User: How does this 63-residue minibinder sit on its target, a putative secreted protein from Saccharothrix?

Target: MPRSTFWKGEPMSTRTRWRVLSALALAFAVTTGVSAAPASAAVFDHCTMVTCADARAAFAYWDGEGLPPRRVTNTLPGRECITGGGTYGNRDEQLPEEDKGTYREFDVYSRPCGKGRDAHRIVVNHETGDAWYTDDHYRNFHLL

Starting design: VKFDFNFDIEEEDLYMGYDYLSYLVSLERRGEITAEQVFAEFMRLFPEFSREQYEKLYKKAAQ

Backbone model:
Amino acid sequence: MPRSTFWKGEPMSTRTRWRVLSALALAFAVTTGVSAAPASAAVFDHCTMVTCADARAAFAYWDGEGLPPRRVTNTLPGRECITGGGTYGNRDEQLPEEDKGTYREFDVYSRPCGKGRDAHRIVVNHETGDAWYTDDHYRNFHLL
Amino acid sequence: VKFDFNFDIEEEDLYMGYDYLSYLVSLERRGEITAEQVFAEFMRLFPEFSREQYEKLYKKAAQ
């Protein structure tokens, strides 16, 4: 008796149908208050959002500052501040595993000095030079 | 940002924790998560903080 038909014909199982429904439910759950955490936590191999240009410009700025390996806050014209060089812990393990201190995070946008930082970051692997952009405080990453 | 409390936690980890907690508090303010979810998510990633340390840090992030 051929067994390959059973594996290939594995039903659209409750889990498979559940996954499809979960994707649709996430689309509708924005309105229903499903208690799942934000569903997406992804690393994309590209950056095509409108703000990617700003992230690349910010990376050029920080590169010109020497990609500091320590947390610094620079003062810019107009009483603006920009912060970078602090450790990104990679505690969710979304990025490749590295020794503590290898990932450094940098602001994309300045802020009025004294105000808190926004959710936009560049994360740089100081061992490889790879850099990612996040606009949602490390939930999703976009390779620059 | 400057902290006016002295935790027995590495400064680097304190800054990482505060940065994340500030973000979670912003989600709470927008009604996207609850205060209980802020605590649970913070402690998942930063289990080295005591409850007392969390409460001080949360108060600073929420001001």
């Amino acid at each position: 008796m051929p067994r390959s038909t059973f594996w290939k014909g594995e039903p659209m199982s409750t889990r498979t149908r559940w996954r499809v429904l979960s994707a649709l439910a996430l689309a509708f759950a924005v309105t229903t208050g499903v208690s799942a955490a934000p569903a997406s936590a992804a690393v994309f191999d590209h950056c095509t959002m409108v703000t990617c240009a700003d992230a690349r410009a910010a990376f050029a700025y920080w590169d010109g500052e020497g990609l500091p390996p320590r947390r610094v806050t620079n003062t810019l014209p107009g009483r603006e501040c920009i912060t970078g060089g602090g450790t990104y812990g990679n505690r969710d393990e979304q990025l490749p595993e590295e020794d503590k201190g290898t990932y450094r995070e940098f602001d994309v946008y300045s802020r009025p000095c004294g105000k808190g930082r926004d959710a936009h970051r560049i994360v740089v692997n100081h061992e490889t030079g790879d850099a990612w952009y996040t606009d949602d405080h490390y939930r999703n990453f976009h390779l620059l | 940002v400057k902290f006016d409390f002295n935790f027995d936690i590495e400064e680097e980890d304190l800054y990482m924790g505060y940065d994340y907690l500030s973000y979670l508090v912003s989600l709470e303010r927008r009604g996207e998560i609850t205060a209980e979810q802020v605590f649970a998510e913070f402690m998942r990633l930063f289990p080295e903080f005591s409850r007392e340390q969390y409460e001080k840090l949360y108060k600073k992030a929420a001001q």

Reply: Every structure and outcome here is computed, not measured. The binder lies mostly against target loops. On its first helix, Glu12 hydrogen-bonds to target Thr87, Asp13 forms salt bridges with target Arg91 and Lys100, and Met16 rests on target Thr87 and Tyr88. Binder Tyr15 meets target Arg71, while binder Asp19, Tyr20 and Tyr23 gather around target His137. The second helix and the following loop engage target Arg91 and Asp92.

User: What does the binder mutation E12L do in the first round?

Reply: Predicted affinity decreases sharply. Binder Glu12 both touches and hydrogen-bonds to target Thr87, whereas the leucine variant has no reliable placement. Leucine's side chain cannot form that bond, which may explain the loss. The starting design remains the running best.

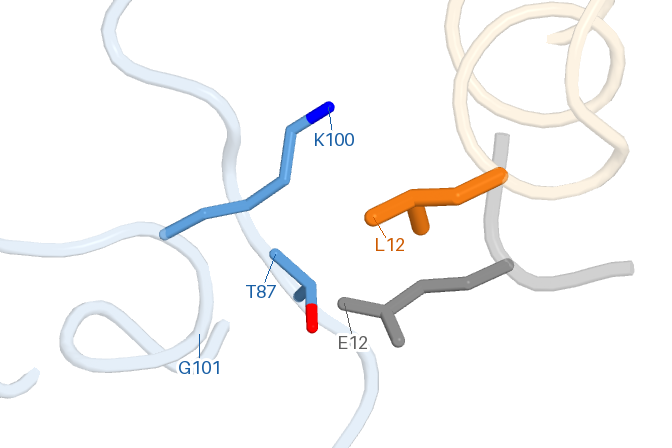
E12L near target Thr87 and Lys100, with the old side chain gray, the new one orange and target residues blue. Only one of the repeated predictions is pictured each time, with dashes for its possible hydrogen bonds; the text follows the consensus of the predictions, so the two can differ.

User: What about D19Y?

Reply: It is far inferior by the score. Binder Asp19 forms a salt bridge with target Arg121 and hydrogen-bonds to target His137. Tyrosine is uncharged and much bulkier, so it probably fits this polar site poorly, and no convincing pose emerges.

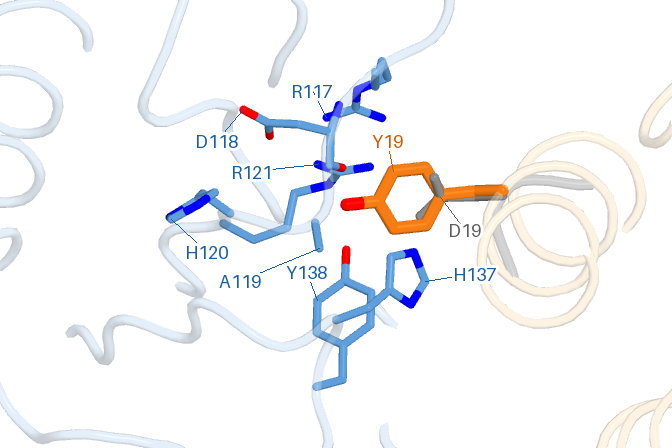
D19Y laid onto the earlier pose, near target Arg117, Arg121 and His137.

User: And E48R?

Reply: E48R is expected to hurt. Glu48, in the loop after the binder's second helix, pairs with target Arg91, while the new arginine finds no lasting partner. Reversing the charge presumably costs a useful attraction.

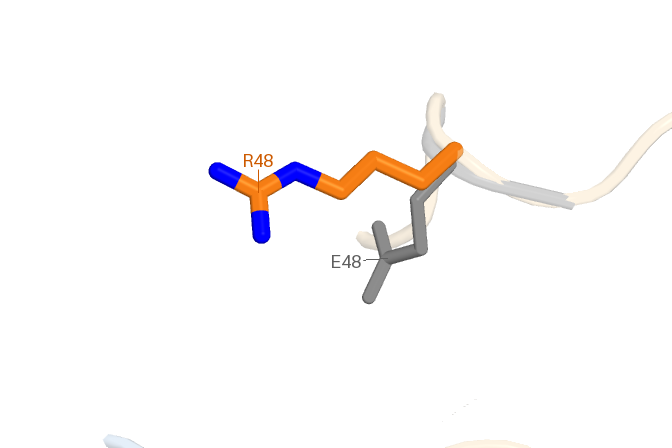
E48R with the old binder laid onto the new pose and no target residue close enough to draw.

User: How do R44Q and E48Q fare together?

Reply: The pair underperforms badly in silico, leaving the pose uncertain. Binder Arg44, on the second helix, pairs with target Asp92, as binder Glu48 does with target Arg91. Neutral glutamines can keep neither salt bridge, though this round cannot apportion the blame.

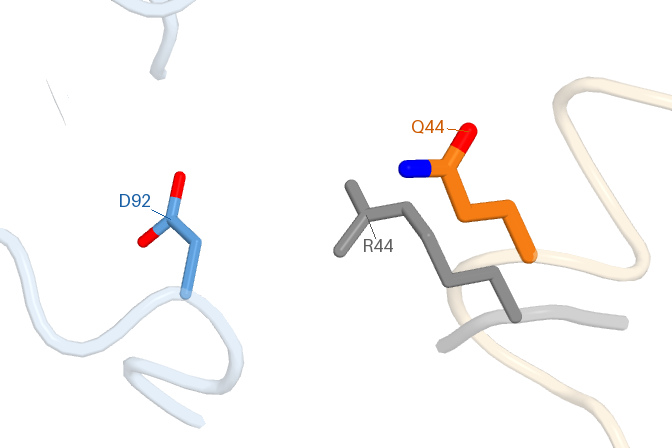
R44Q beside target Asp92.

User: What does R44N do alone?

Reply: Predicted affinity decreases steeply, and the binder cannot be placed with confidence. Asparagine lacks arginine's reach and charge, which suggests that the bridge to target Asp92 matters in its own right.

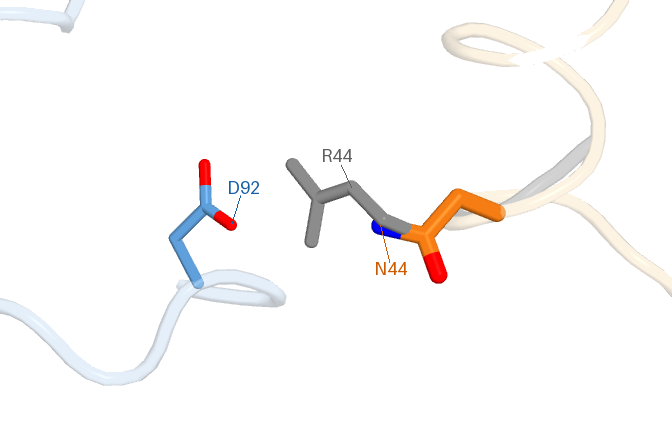
R44N laid onto the earlier pose, beside target Asp92.

User: How about V1S, Y15K and D19E?

Reply: That combination is far inferior by the score, with no dependable pose. In the running best, the binder's terminal Val1 grazes target Arg71 and its Tyr15 lies against it. Lysine might repel that arginine, and the longer Glu19 might misalign the bonds to target Arg121 and His137, but neither effect is isolated.

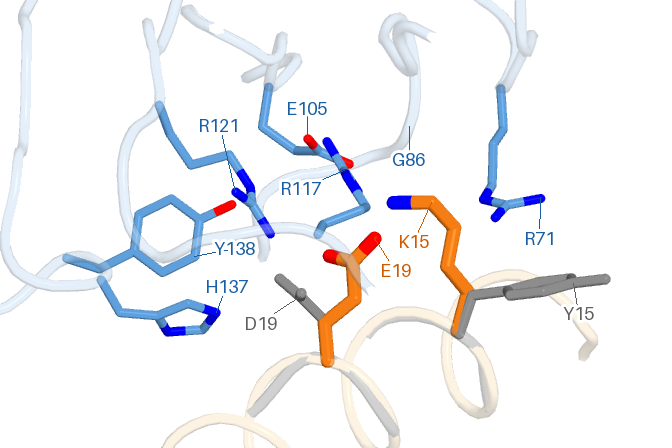
D19E and Y15K laid onto the earlier pose, near target Arg71, Arg121 and His137.

User: What happens with Y23T?

Reply: It is expected to hurt greatly. Binder Tyr23 leans on target His137, and with threonine the complex is no longer well defined. A short, branched side chain probably cannot cover the same surface, and it also suits helices less well.

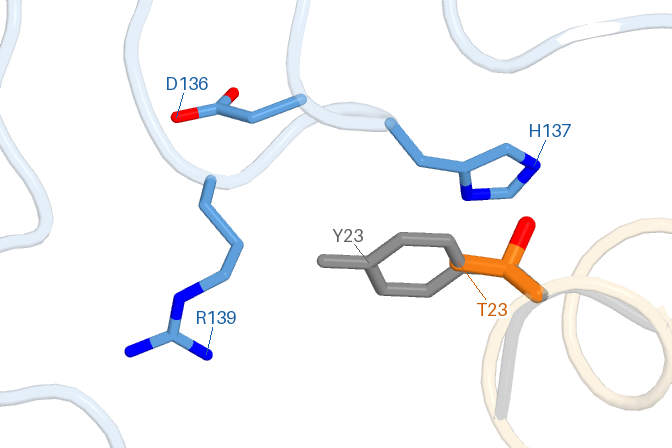
Y23T laid onto the earlier pose, near target Asp136, His137 and Arg139.

User: And P47M?

Reply: It underperforms severely in silico, with no trustworthy placement. Binder Pro47 only brushes target Arg91, so contacts do not explain the loss. Proline's rigidity may shape the loop carrying binder Phe46 and Glu48.

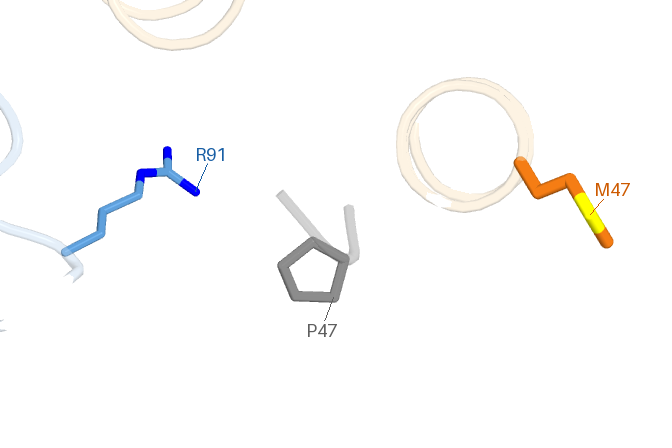
P47M laid onto the earlier pose, near target Arg91.

User: What comes of D19L, Y23N and F46W?

Reply: Predicted affinity decreases greatly, and the pose is unresolved. The binder gives up the charge facing target Arg121 and the ring against target His137, and enlarges the ring on target Arg91. Any of these could contribute.

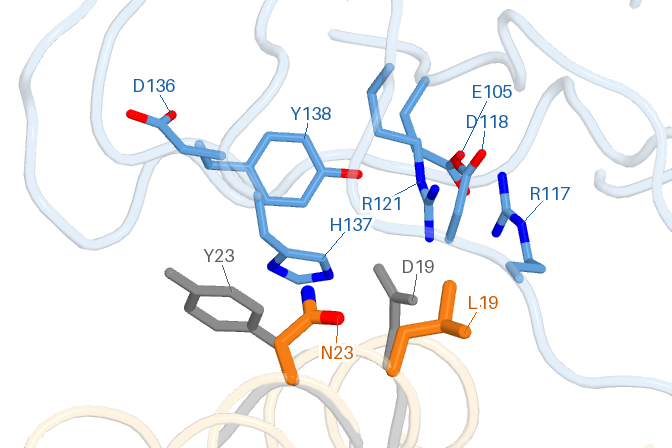
D19L and Y23N laid onto the earlier pose, near target Arg121, Asp136 and His137.

User: What about E12W, D13M and D19E?

Reply: They are far inferior by the score and yield no credible complex. Hydrophobic side chains replace the acids that engage target Thr87, Arg91 and Lys100, while the acid facing target Arg121 lengthens. Disrupted polar pairing is plausible, but no single mutation can be blamed.

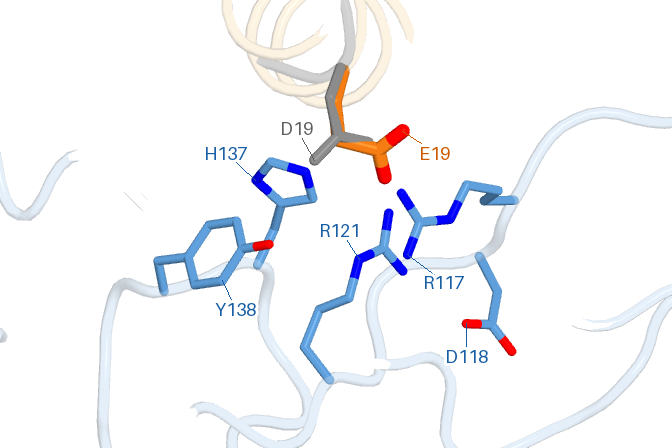
D19E laid onto the earlier pose, near target Arg117, Arg121 and His137.

User: And E12K, Y23L and F46S?

Reply: This set is expected to hurt badly, and its placement is uncertain. It reverses the charge beside target Thr87 and removes the rings against target His137 and Arg91, possibly weakening several parts of the interface at once.

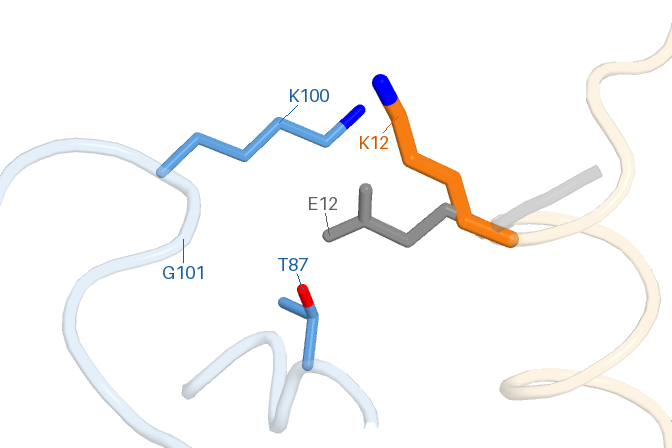
E12K laid onto the earlier pose, near target Thr87 and Lys100.

User: How does the round with R30A, A35K and M43Q go?

Reply: It outperforms the starting design in silico and becomes the running best, carrying all three mutations forward. Binder position 30 is on the first helix, and 35 and 43 are on the second. None holds a steady contact with the target before or after. The pose shifts, and binder Glu12 loses its packing against target Thr87, so the contacts do not explain the gain.

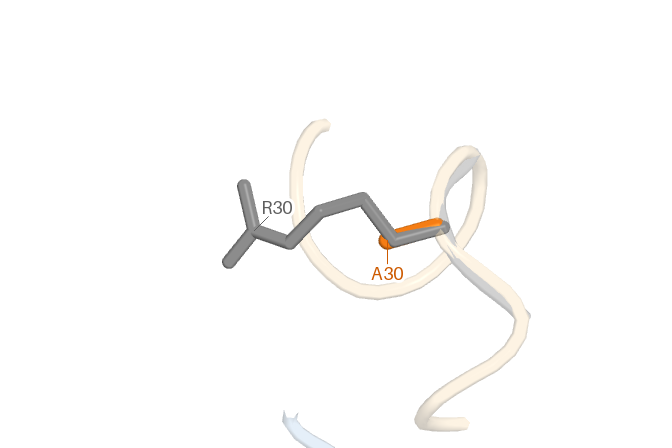
R30A with the old binder laid onto the new pose and no target residue close enough to draw.

User: What do E10I, Y23F and E48S do on that background?

Reply: Predicted affinity decreases sharply, with no reliable pose. In the running best, binder loop residues Glu10 and Glu48 pair with target Lys100 and Arg91 respectively, and binder Tyr23 touches target Phe6, Ala119 and His137. Losing both acids is a likely cause, though the missing tyrosine hydroxyl could also matter.

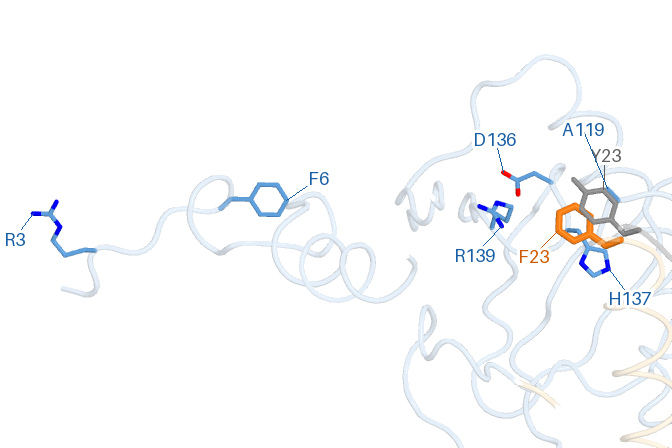
Y23F near target Phe6, Ala119 and His137.

User: And F46Q?

Reply: It underperforms heavily in silico. Binder Phe46 lies against target Arg91, while the glutamine variant has no clear placement. Aromatic rings pair well with arginine's flat, charged end, and an amide is probably a poor substitute.

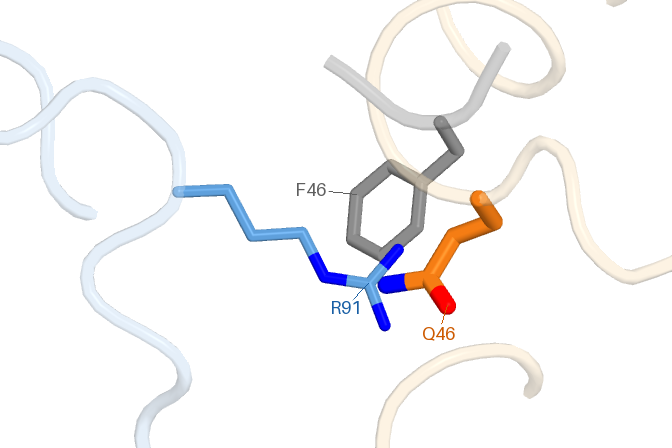
F46Q beside target Arg91.

User: What does M16E do?

Reply: Predicted affinity increases, and M16E joins the running best. Methionine rests on target Thr87 and Tyr88. In a shifted pose, glutamate keeps the Tyr88 contact, hydrogen-bonds to the backbone of target Gly89 and forms a salt bridge with target Arg91. It seems to suit this loop by keeping some packing while adding polar bonds.

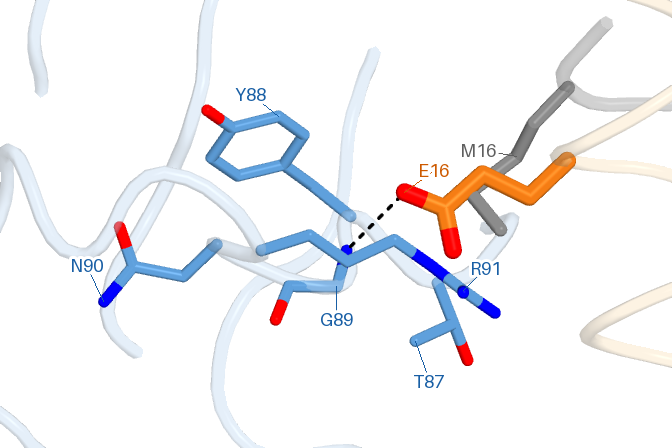
M16E near target Thr87, Tyr88, Gly89 and Arg91.

User: How about E11D with F46G?

Reply: The pair is inferior by the score. Binder position 11, on the first helix, has no stable target contact with either acid. Glycine loses the contact that binder Phe46 makes with target Arg91, and the binder adopts a different pose. The missing ring is the likelier cause, given F46Q, but it is not isolated here.

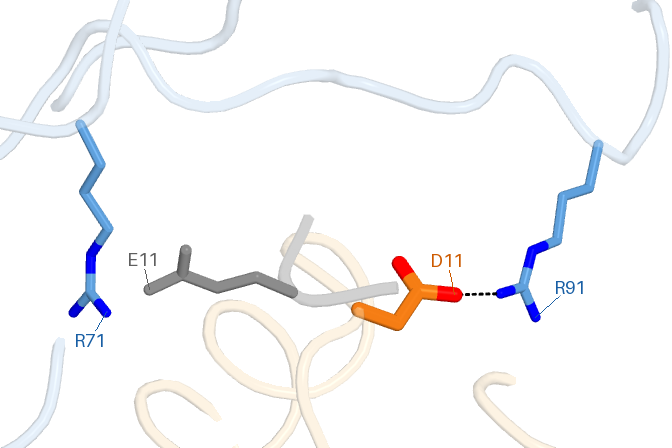
E11D with target Arg71 and Arg91.

User: And Y20R with E41S?

Reply: They are expected to hurt severely, and no convincing pose remains. Binder Tyr20 rests on target His137, while binder Glu41, on the second helix, only skims target Leu26. Arginine may be unwelcome near an already arginine-rich target surface, although E41S could contribute.

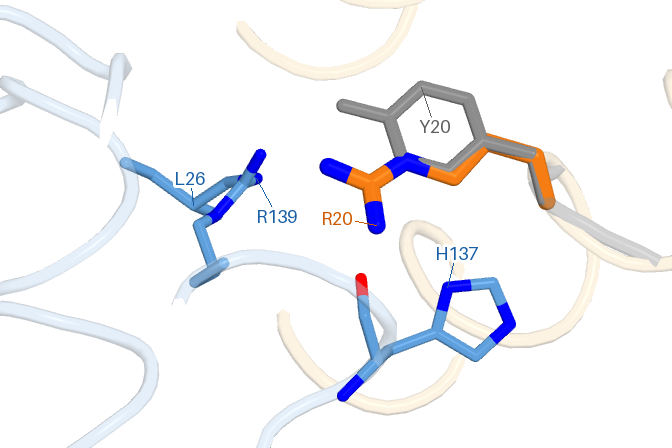
Y20R laid onto the earlier pose, near target Leu26, His137 and Arg139.

User: What happens with D19G, I33L and E48S?

Reply: Predicted affinity decreases steeply. Binder Gly19 loses the bridge to target Arg121 and only grazes target His137, and binder Ser48 loses the bridge to target Arg91. Binder loop position 33 has no persistent contact either way. As the pose shifts, hydrogen bonds from binder Glu12 to target Thr87 and binder Tyr15 to target Arg71 also disappear, suggesting that the removed acids help align the wider interface.

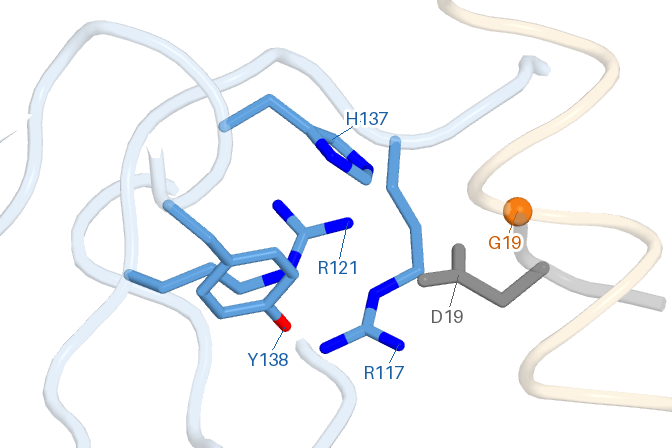
D19G near target Arg117, Arg121 and His137.

User: What about D13V and L45K?

Reply: The pair is superior by the score, and both enter the running best. On the binder's second helix, Lys45 keeps leucine's packing and backbone hydrogen bond with target Arg91 and adds a salt bridge to target Asp92. Binder Val13 gives up the bridges to target Arg91 and Lys100, merely brushing Arg91. The pose shifts, binder Glu41 settles against target Phe28, and binder Glu16 loses its bridge to target Arg91. The new contacts may outweigh those losses, but neither mutation earns the credit alone.

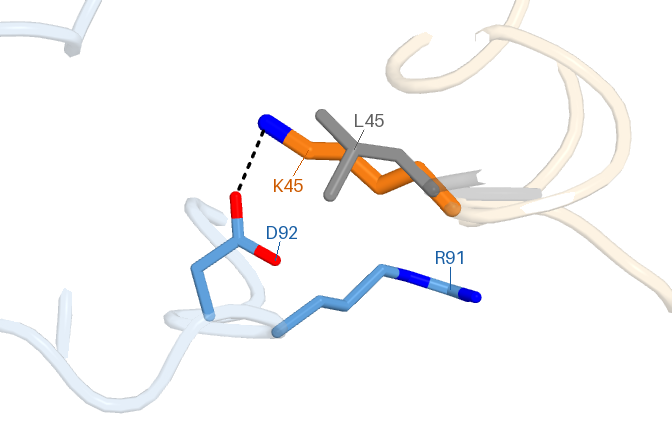
L45K beside target Arg91 and Asp92.

User: Which design is best overall?

Reply: The one carrying D13V, M16E, R30A, A35K, M43Q and L45K. It is far superior to the start by the score, and its interface is predicted with confidence.

Final design: VKFDFNFDIEEEVLYEGYDYLSYLVSLERAGEITKEQVFAEFQRKFPEFSREQYEKLYKKAAQ

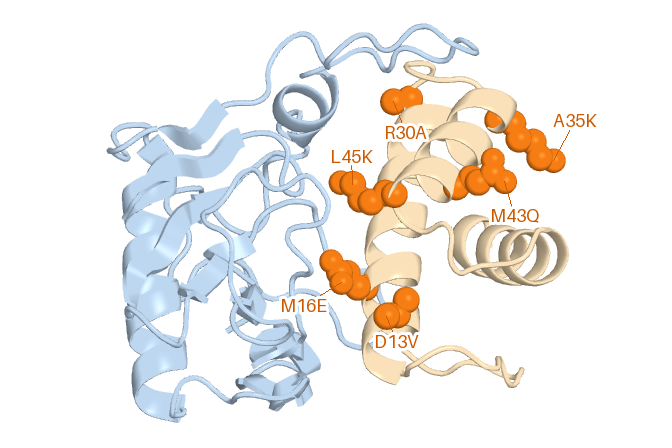
The whole final complex, with the target pale blue, the binder pale orange and side chains that differ from the start as orange spheres.

User: What does this target want from a binder?

Reply: The predictions favor well-placed charges supported by aromatic rings. On the binder's first helix, that means Glu12 for target Thr87, Glu16 for target Tyr88 and the Gly89 backbone, and Asp19 for target Arg121 and His137. Binder Tyr23 covers target Ala119 and His137. Binder Tyr15 and Tyr20 meet target Arg71 and His137 respectively, though neither is tested alone.

Around target Arg91, they favor a phenylalanine at binder position 46 and an acid at 48, with Pro47 between them. Target Asp92 appears to suit long, positive side chains, binder Arg44 and probably Lys45. Binder Ile33 and Glu41 add packing against target Phe28.

The predictions argue against replacing binder Glu12 or Asp19 with hydrophobic residues, removing the rings at 23 or 46, neutralizing Arg44, swapping out Pro47 or reversing the charge at 48. Not every salt bridge looks essential, since the best design does without those of binder Asp13.